The target is Sjogrens syndrome scleroderma autoantigen 1 from Thermocladium.

Target sequence: MASSDPVIRRMAELMREGAALTQYACPTCGTPLLRLKSGKYYCARCDKEVVLVKSEEEERSVSIRYGLVGVRDVVYGKIMAISRTLESSREVDDVDRSTAALINLLRALDLLNHLIGGEQEKHAD

Starting nanobody, numbered sequentially along the chain: QVQLVESGGGLVQAEGSLRLSCLVSGDFFEYSILGWYRQAPGKQREFVARIIGDDNISYADSVRGRFTISKDNSKKTLYLQMGSLQPEDTAVYYCRLLFFGEYWGQGTQVTVSS

Folding the sequences together gives this model.
């Protein structure tokens, strides 16, 4: 009965490979979650990694990270636009202005990459 | 600046279905946390469903299996497909968006008659 359920069988296989059964249920389907050796949560029924949001503070943190990705996409788009302007520019003043803007955009991109995932984590321990 | 407008509410008989929509004005829809909440008369507002990114979906236990949250990034619209409706689902349903701040819609009334 339980051994014939393909989801249960998959969970058992993952546990033999080092995953641990957790006290948490998948917020989508309710199946008990496994914690992989990587530390990530996984739902065998949904066959995907699950991000648990257990508090308002965690929700806000996730929201900020997703928001920063959106800002980075805007910056990247502006880099591409200014690059096209630079490609077609012939006047020295236009080239200088476009190059200065590009430098600022590249610095913003570097900062955004750092904030989104650079230092692994800046969590207070 | 960000505005959320719910629609699709109304009166429906038990075991019926409704689809709620939430049209979001403004940029960054696809980078926001989106959700549905509801408030029945005399009760506190309660969580119904949430979507983070494209596929991180959560449901309240009371609606799992009956409701489906989804979104369309190109139309900047969040949806709630509600099936197997019961009188206990009667409430004002609110759309919520989280993006460096919290934003709420005006709500849409859903009434389920027996």
């Amino acid at each position: 009965m339980a051994s014939s359920d393909p989801v249960i069988r998959r969970m058992a296989e993952l546990m033999r490979e080092g995953a641990a059964l957790t006290q948490y249920a998948c917020p989508t389907c309710g199946t008990p979650l496994l914690r992989l050796k990587s530390g990530k949560y996984y739902c065998a029924r949904c066959d995907k990694e699950v991000v648990l949001v257990k508090s308002e503070e965690e929700e806000r943190s996730v929201s900020i990270r997703y928001g920063l990705v959106g800002v980075r996409d805007v910056v990247y788009g502006k880099i591409m636009a200014i690059s096209r302007t630079l490609e077609s520019s012939r006047e020295v003043d236009d080239v200088d202005r476009s190059t200065a803007a590009l430098i600022n955009l590249l610095r913003a991109l570097d900062l955004l990459n750092h904030l989104i995932g650079g230092e692994q984590e800046k969590h207070a321990d | 600046q960000v505005q959320l407008v719910e629609s699709g509410g109304g009166l429906v008989q038990a075991e019926g279905s409704l689809r709620l929509s939430c049209l979001v004005s403004g940029d960054f829809f696809e980078y926001s946390i989106l959700g549905w909440y509801r408030q029945a008369p005399g009760k506190q507002r309660e969580f119904v469903a949430r979507i983070i990114g494209d596929d991180n979906i959560s449901y309240a236990d009371s609606v799992r299996g009956r409701f489906t949250i989804s979104k369309d990034n190109s139309k900047k619209t969040l949806y709630l497909q509600m099936g197997s409706l019961q009188p206990e689902d009667t409430a004002v349903y609110y759309c919520r968006l989280l993006f460096f701040g919290e934003y709420w819609g005006q709500g849409t009334q859903v009434t389920v008659s027996s």

All structures and binding effects here are computed, not measured.

## Trial 1: position 50

R50->P is expected to hurt badly. In the starting design, R50 of CDR2 forms a salt bridge with target E59, while the variant cannot be placed reliably on the target. Proline removes the charge and constrains the backbone, and either could be responsible. The starting design remains the incumbent.

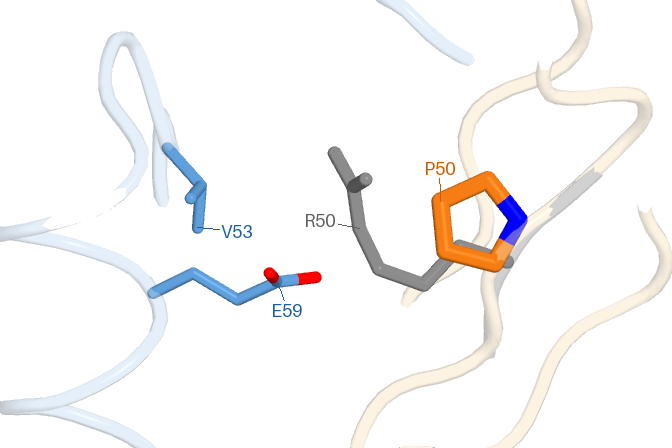
R50->P laid onto the earlier pose near target V53 and E59, with the old side chain gray, the new one orange and target residues blue. In every panel, a dashed line is a polar contact in that particular model; some don't hold up in repeat predictions, and the text doesn't count them.

## Trial 2: positions 31, 57 and 59

With Y31->E/I57->S/Y59->F, computed binding drops sharply, and the set is discarded. No dependable pose emerges. In the incumbent, CDR1's Y31 rests on target V69, G70 and D73 and hydrogen bonds to D73, while binder I57 and Y59 bond through their backbones to target T28 and P27. A glutamate beside D73 could be repelled, though the three effects cannot be separated.

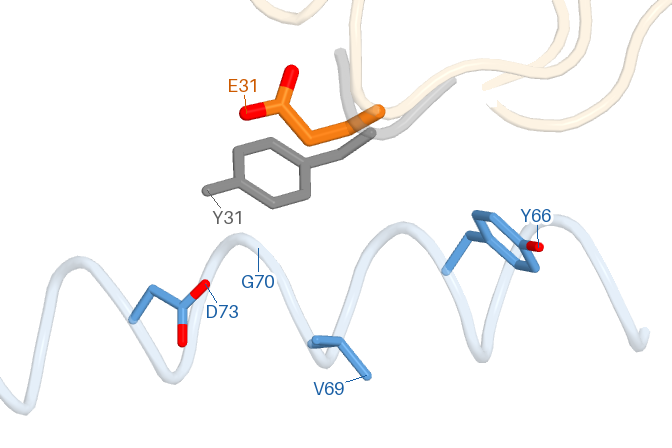
Y31->E beside target Y66, V69, G70 and D73.

## Trial 3: positions 57, 58 and 99

I57->P/S58->Q/F99->S comes out ahead in the prediction and becomes the incumbent. In CDR2, P57 keeps the backbone hydrogen bond to target T28, and Q58 still lies against target P27 while adding a hydrogen bond to the backbone of target V51. In CDR3, S99 trades packing on target G67 for a backbone bond to target S63, which binder L98 loses. Glutamine's reach and proline's rigidity may both contribute, but neither is tested alone.

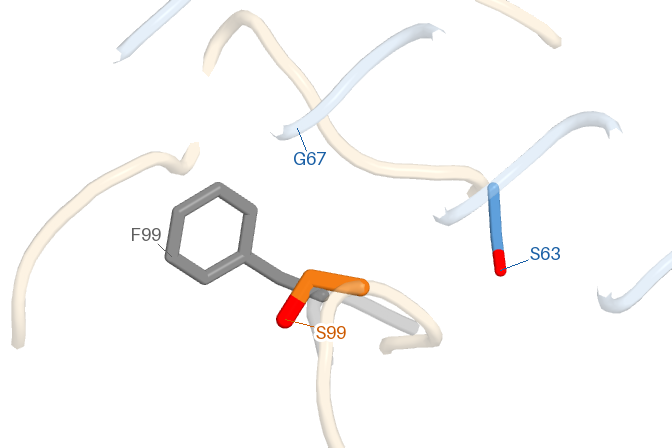
F99->S with target S63 and G67.

## Trial 4: position 59

Y59->K lowers computed binding and is not kept. Binder Y59 packs against target T28 and makes a backbone-to-backbone bond with P27, whereas lysine holds no lasting contact. Binder P57 and framework R64 also lose their hold on the target's P27 to C29 loop. The aromatic ring probably helps seat this whole stretch, backbone bonds included.

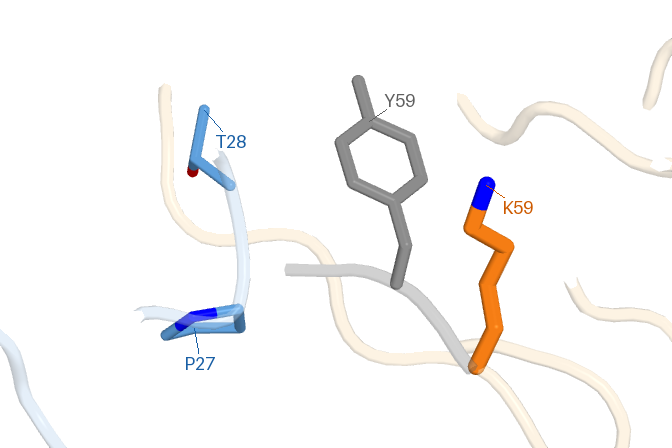
Y59->K next to target P27 and T28.

## Trial 5: positions 50 and 53

R50->T/G53->L falls far behind in the prediction, so the incumbent stays. In CDR2, L53 packs against target Y66, which glycine only grazes, but T50 is too short and uncharged to replace the salt bridge to target E59. Losing that bridge is a plausible cause, consistent with trial 1, although leucine's bulk may also cost something.

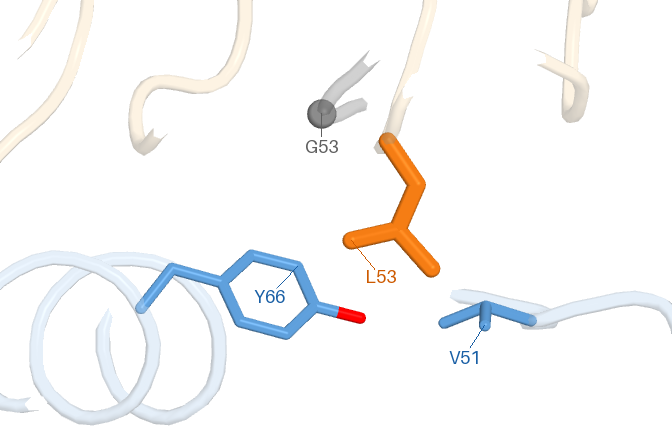
G53->L near target V51 and Y66.

## Trial 6: positions 31, 56 and 98

Computed binding goes down steeply with Y31->F/N56->R/L98->F, which is dropped. The variant has no trustworthy pose. F31 lacks the hydroxyl that bonds to target D73, R56 brings positive charge near target K48, and F98 puts a ring where leucine fits against target E59, R60 and S63. Any of these could matter.

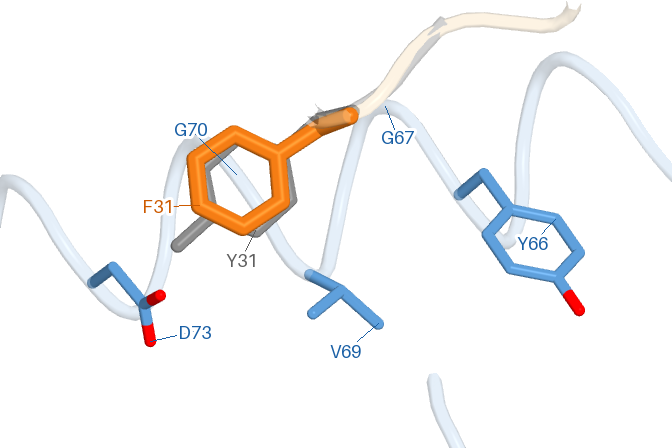
Y31->F among target Y66, G67, V69, G70 and D73.

## Trial 7: positions 33 and 55

I33->T/D55->E is expected to help and is carried forward. In CDR1, T33 replaces isoleucine's packing on target V62 and S63 with a hydrogen bond to S63. In CDR2, D55 has a backbone bond to target K48, while the longer E55 lies against target V51 and Y66 and hydrogen bonds to Y66. Binder N56 also settles onto target T28 and K48. Both new side chains find polar partners, which may explain the joint gain.

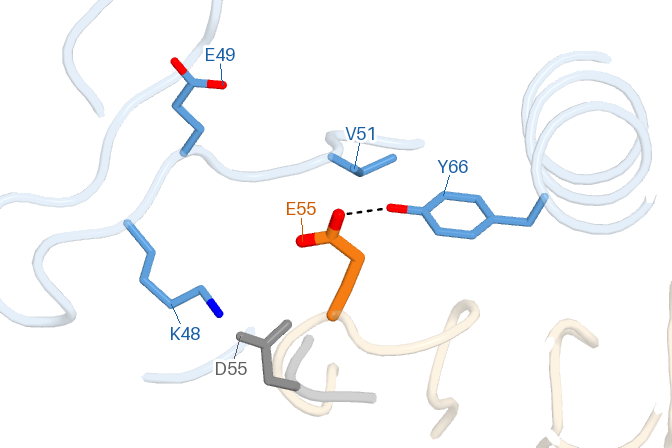
D55->E with target K48, E49, V51 and Y66.

## Trial 8: positions 33 and 102

T33->L/E102->Q comes out well behind in the prediction and is set aside. L33 touches target S63 but cannot keep the hydrogen bond, and binder E55 loses its contacts with target V51 and Y66. In CDR3, E102 only brushes target R60, and Q102 has no stable partner. The larger residue at 33 may shift the fit, though the lost charge at 102 could count too.

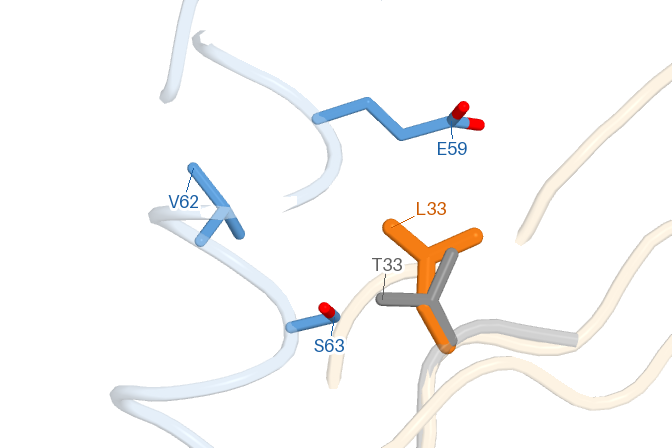
T33->L facing target E59, V62 and S63.

## Trial 9: positions 96 and 100

The prediction for R96->Y/F100->A is much worse, and the incumbent stands. No convincing pose is found. These CDR3 substitutions remove both R96's salt bridge to target E59 and the ring that covers target I64, G67, L68 and V71. Alanine is probably too small for that hydrophobic patch, but its share of the loss is unknown.

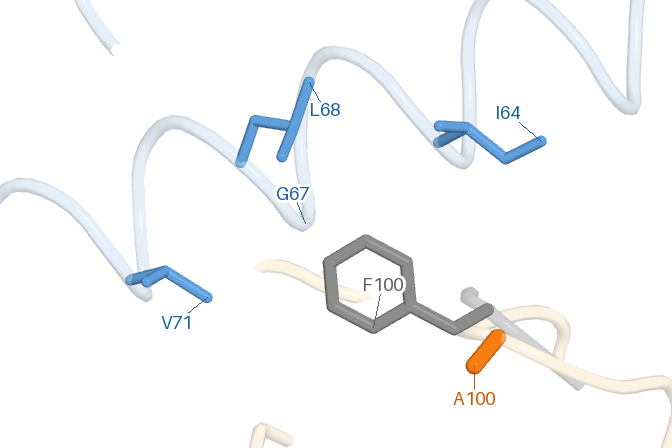
F100->A laid onto the earlier pose, with target I64, G67, L68 and V71.

## Trial 10: positions 54 and 56

D54->E/N56->S leaves computed binding about level and is not adopted. Binder D54 hardly meets target Y66, and E54 finds no steady partner. S56 exchanges asparagine's packing on target T28 and K48 for a hydrogen bond to K48. Both CDR2 positions seem to tolerate these modest polar changes.

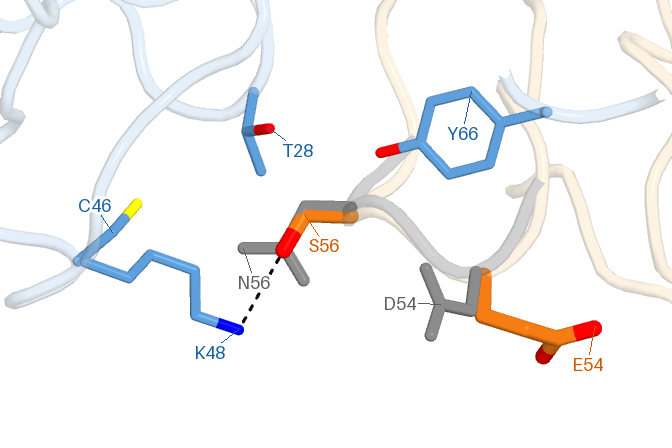
N56->S and D54->E near target T28, C46, K48 and Y66.

## Trial 11: positions 57 and 58

P57->I/Q58->N is expected to hurt, so P57 and Q58 stay. I57 retains the backbone bond to target T28. N58 still touches target P27 but no longer bonds to the backbone of V51, presumably because it is shorter. Binder E55 also comes away from target V51 and Y66, suggesting that these CDR2 residues position one another.

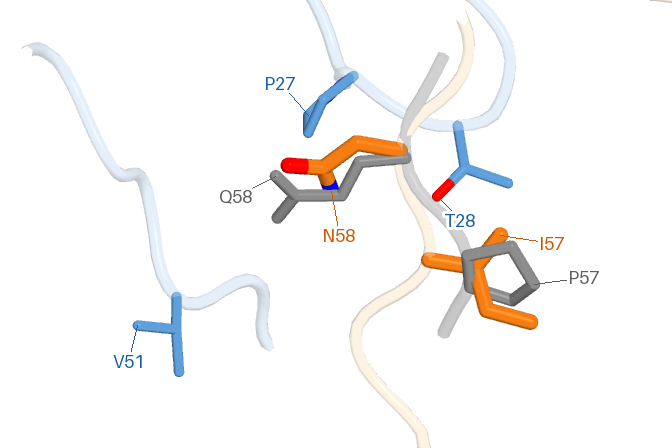
Q58->N and P57->I beside target P27, T28 and V51.

## Trial 12: positions 56, 58 and 100

N56->Q/Q58->W/F100->H brings a large fall in computed binding and is rejected. With no reliable pose, the cause is uncertain. Tryptophan may crowd target P27 and give up glutamine's bond to V51, while histidine is a more polar partner for the patch around target I64 and L68. Q56 also lengthens the side chain beside target T28 and K48.

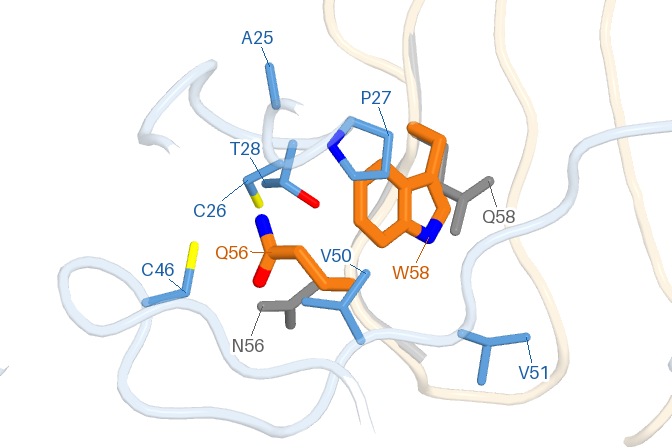
Q58->W and N56->Q laid onto the earlier pose, near target P27, T28, C46 and V51.

## Trial 13: positions 55, 98 and 99

E55->N/L98->Q/S99->Q trails the incumbent by a wide margin in the prediction and is discarded. N55 swaps the contacts with target V51 and Y66 for a backbone bond to K48, and binder N56 loses its packing. Q98 keeps target S63 but leaves E59. Position 99 only skims target S63 and I64 either way, so the changes at 55 and 98 are the likelier causes.

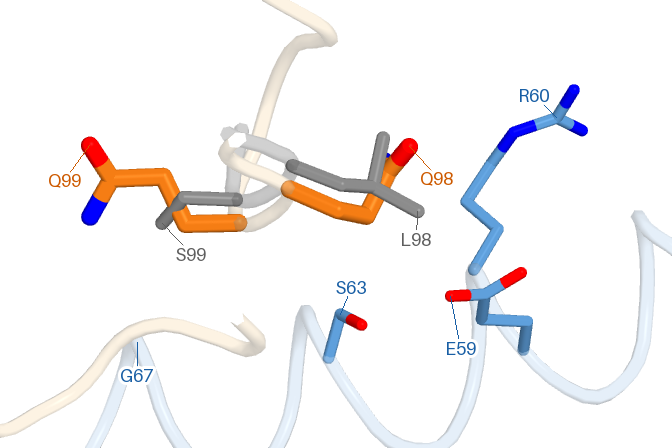
L98->Q and S99->Q along target E59, R60, S63 and G67.

## Trial 14: position 100

F100->L makes no clear difference to computed binding, and the incumbent keeps F100. Leucine still covers target I64, G67 and L68, though not V71, so a sizeable aliphatic side chain appears sufficient. Binder E55 loses its contacts with target Y66 while R50 and I52 gain packing, which suggests that the bond to Y66 is not indispensable.

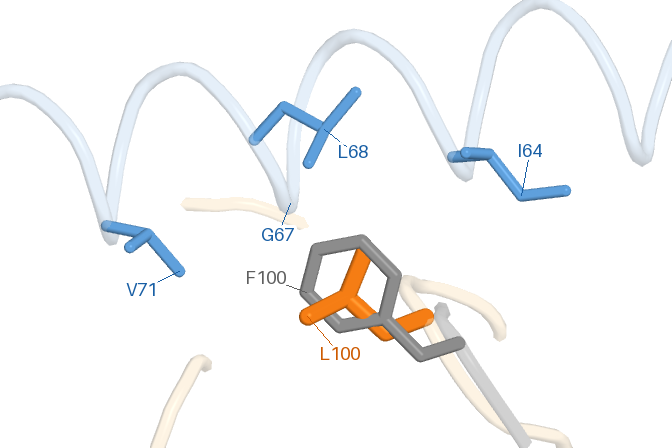
F100->L against target I64, G67, L68 and V71.

## Trial 15: position 53

With G53->A, computed binding goes up, and this variant becomes the incumbent. The added methyl group packs against target Y66, which glycine scarcely reaches, and no other contact changes. As a lone substitution it earns the credit, probably by filling a small gap and perhaps by stiffening CDR2. Leucine also reaches Y66 in trial 5, but there its effect is entangled with the loss of binder R50.

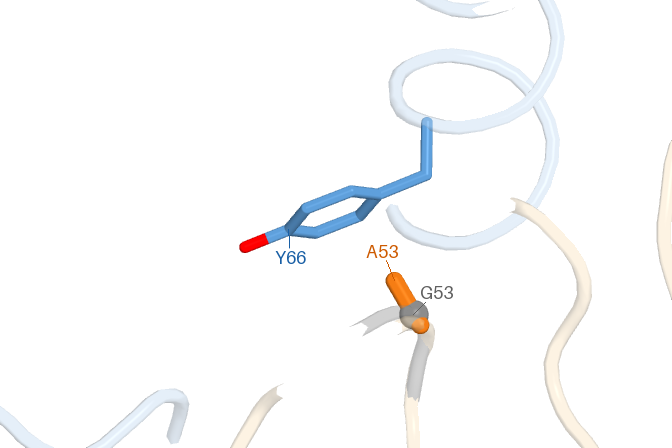
G53->A next to target Y66.

## Trial 16: position 56

N56->S is roughly neutral in the prediction, so N56 is retained. Serine makes only glancing contact with target T28 and K48, where asparagine packs. Together with trial 10, this suggests that the packing contributes little.

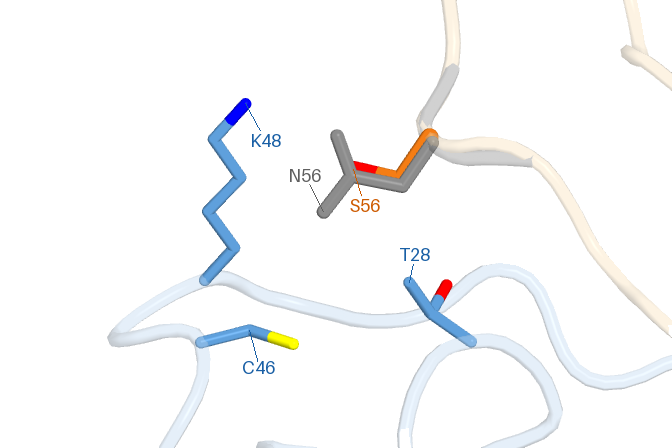
N56->S near target T28, C46 and K48.

## Trial 17: positions 53, 55 and 57

A53->G/E55->D/P57->K is expected to hurt considerably and is not kept. G53 loses the packing on target Y66, and D55 retreats from target V51 and Y66 to a backbone bond with K48. K57 preserves the backbone bond to target T28 but lacks proline's rigidity. Undoing the alanine gain likely explains part of the drop, and the rest cannot be assigned.

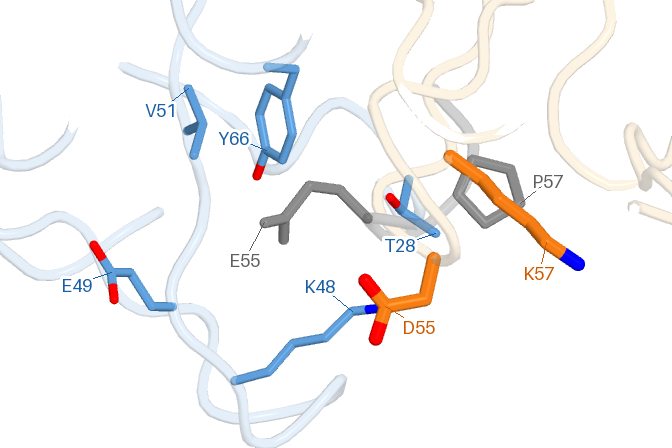
E55->D and P57->K with target T28, K48, E49, V51 and Y66.

## Trial 18: position 33

T33->H sends computed binding far down, leaving the incumbent in place. Histidine packs on target V62 and S63 but loses threonine's hydrogen bond to S63. Elsewhere, binder F28 loses its packing on target V74, and binder E55 its packing on target Y66. Isoleucine, leucine and histidine all touch S63 without bonding to it, so this site seems to prefer a compact hydroxyl side chain to extra bulk.

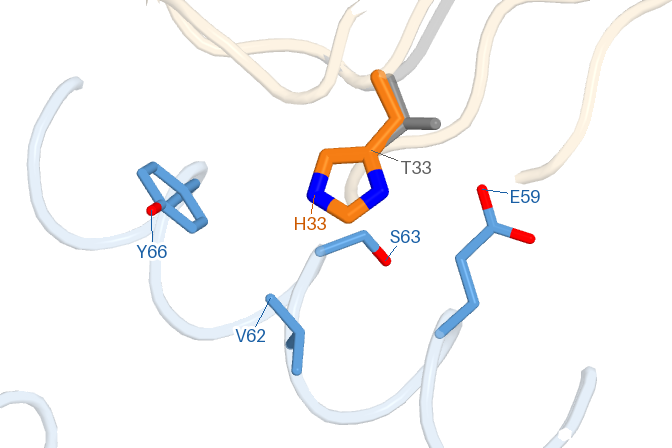
T33->H facing target E59, V62, S63 and Y66.

## What the target wants

The best design is the one from trial 15. It carries I33->T/G53->A/D55->E/I57->P/S58->Q/F99->S and comes out far ahead of the start in the prediction, with a confidently modelled interface.

Final nanobody: QVQLVESGGGLVQAEGSLRLSCLVSGDFFEYSTLGWYRQAPGKQREFVARIIADENPQYADSVRGRFTISKDNSKKTLYLQMGSLQPEDTAVYYCRLLSFGEYWGQGTQVTVSS

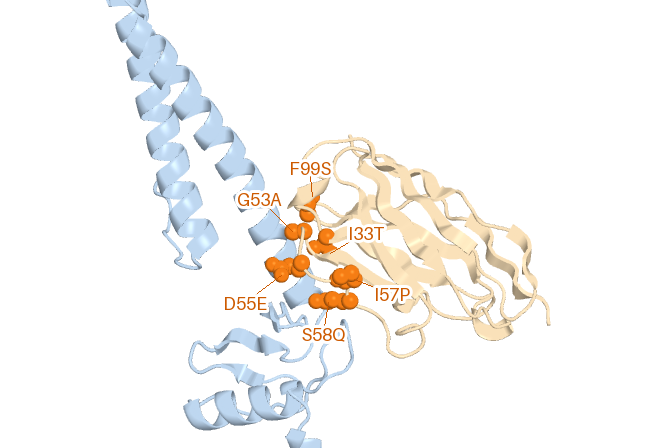
The final complex, with the target pale blue, the binder pale orange and side chains that differ from the start as orange spheres.

Along the target's helix, the predictions favor arginines at binder positions 50 and 96 to pair with target E59, a small threonine at 33 for target S63, and alanine over glycine at 53 against target Y66. Binder 100 suits a substantial hydrophobe, phenylalanine or leucine, over target I64, G67 and L68. Binder Y31 and L98 look worth keeping, though they are only changed in combination, and F28 packs farther along the helix but is never varied.

Around the target's P27 to C29 loop and V51, the predictions favor tyrosine over lysine at binder 59, supported by framework R64. They also favor E55, P57 and Q58, on evidence from grouped substitutions. Binder positions 54 and 56 accept conservative polar changes.

The changes to avoid, by these predictions, are removing the arginines, adding bulk at binder 33, and shortening the side chains at 55 and 58. Making position 100 tiny or polar also looks risky, although neither is tested alone.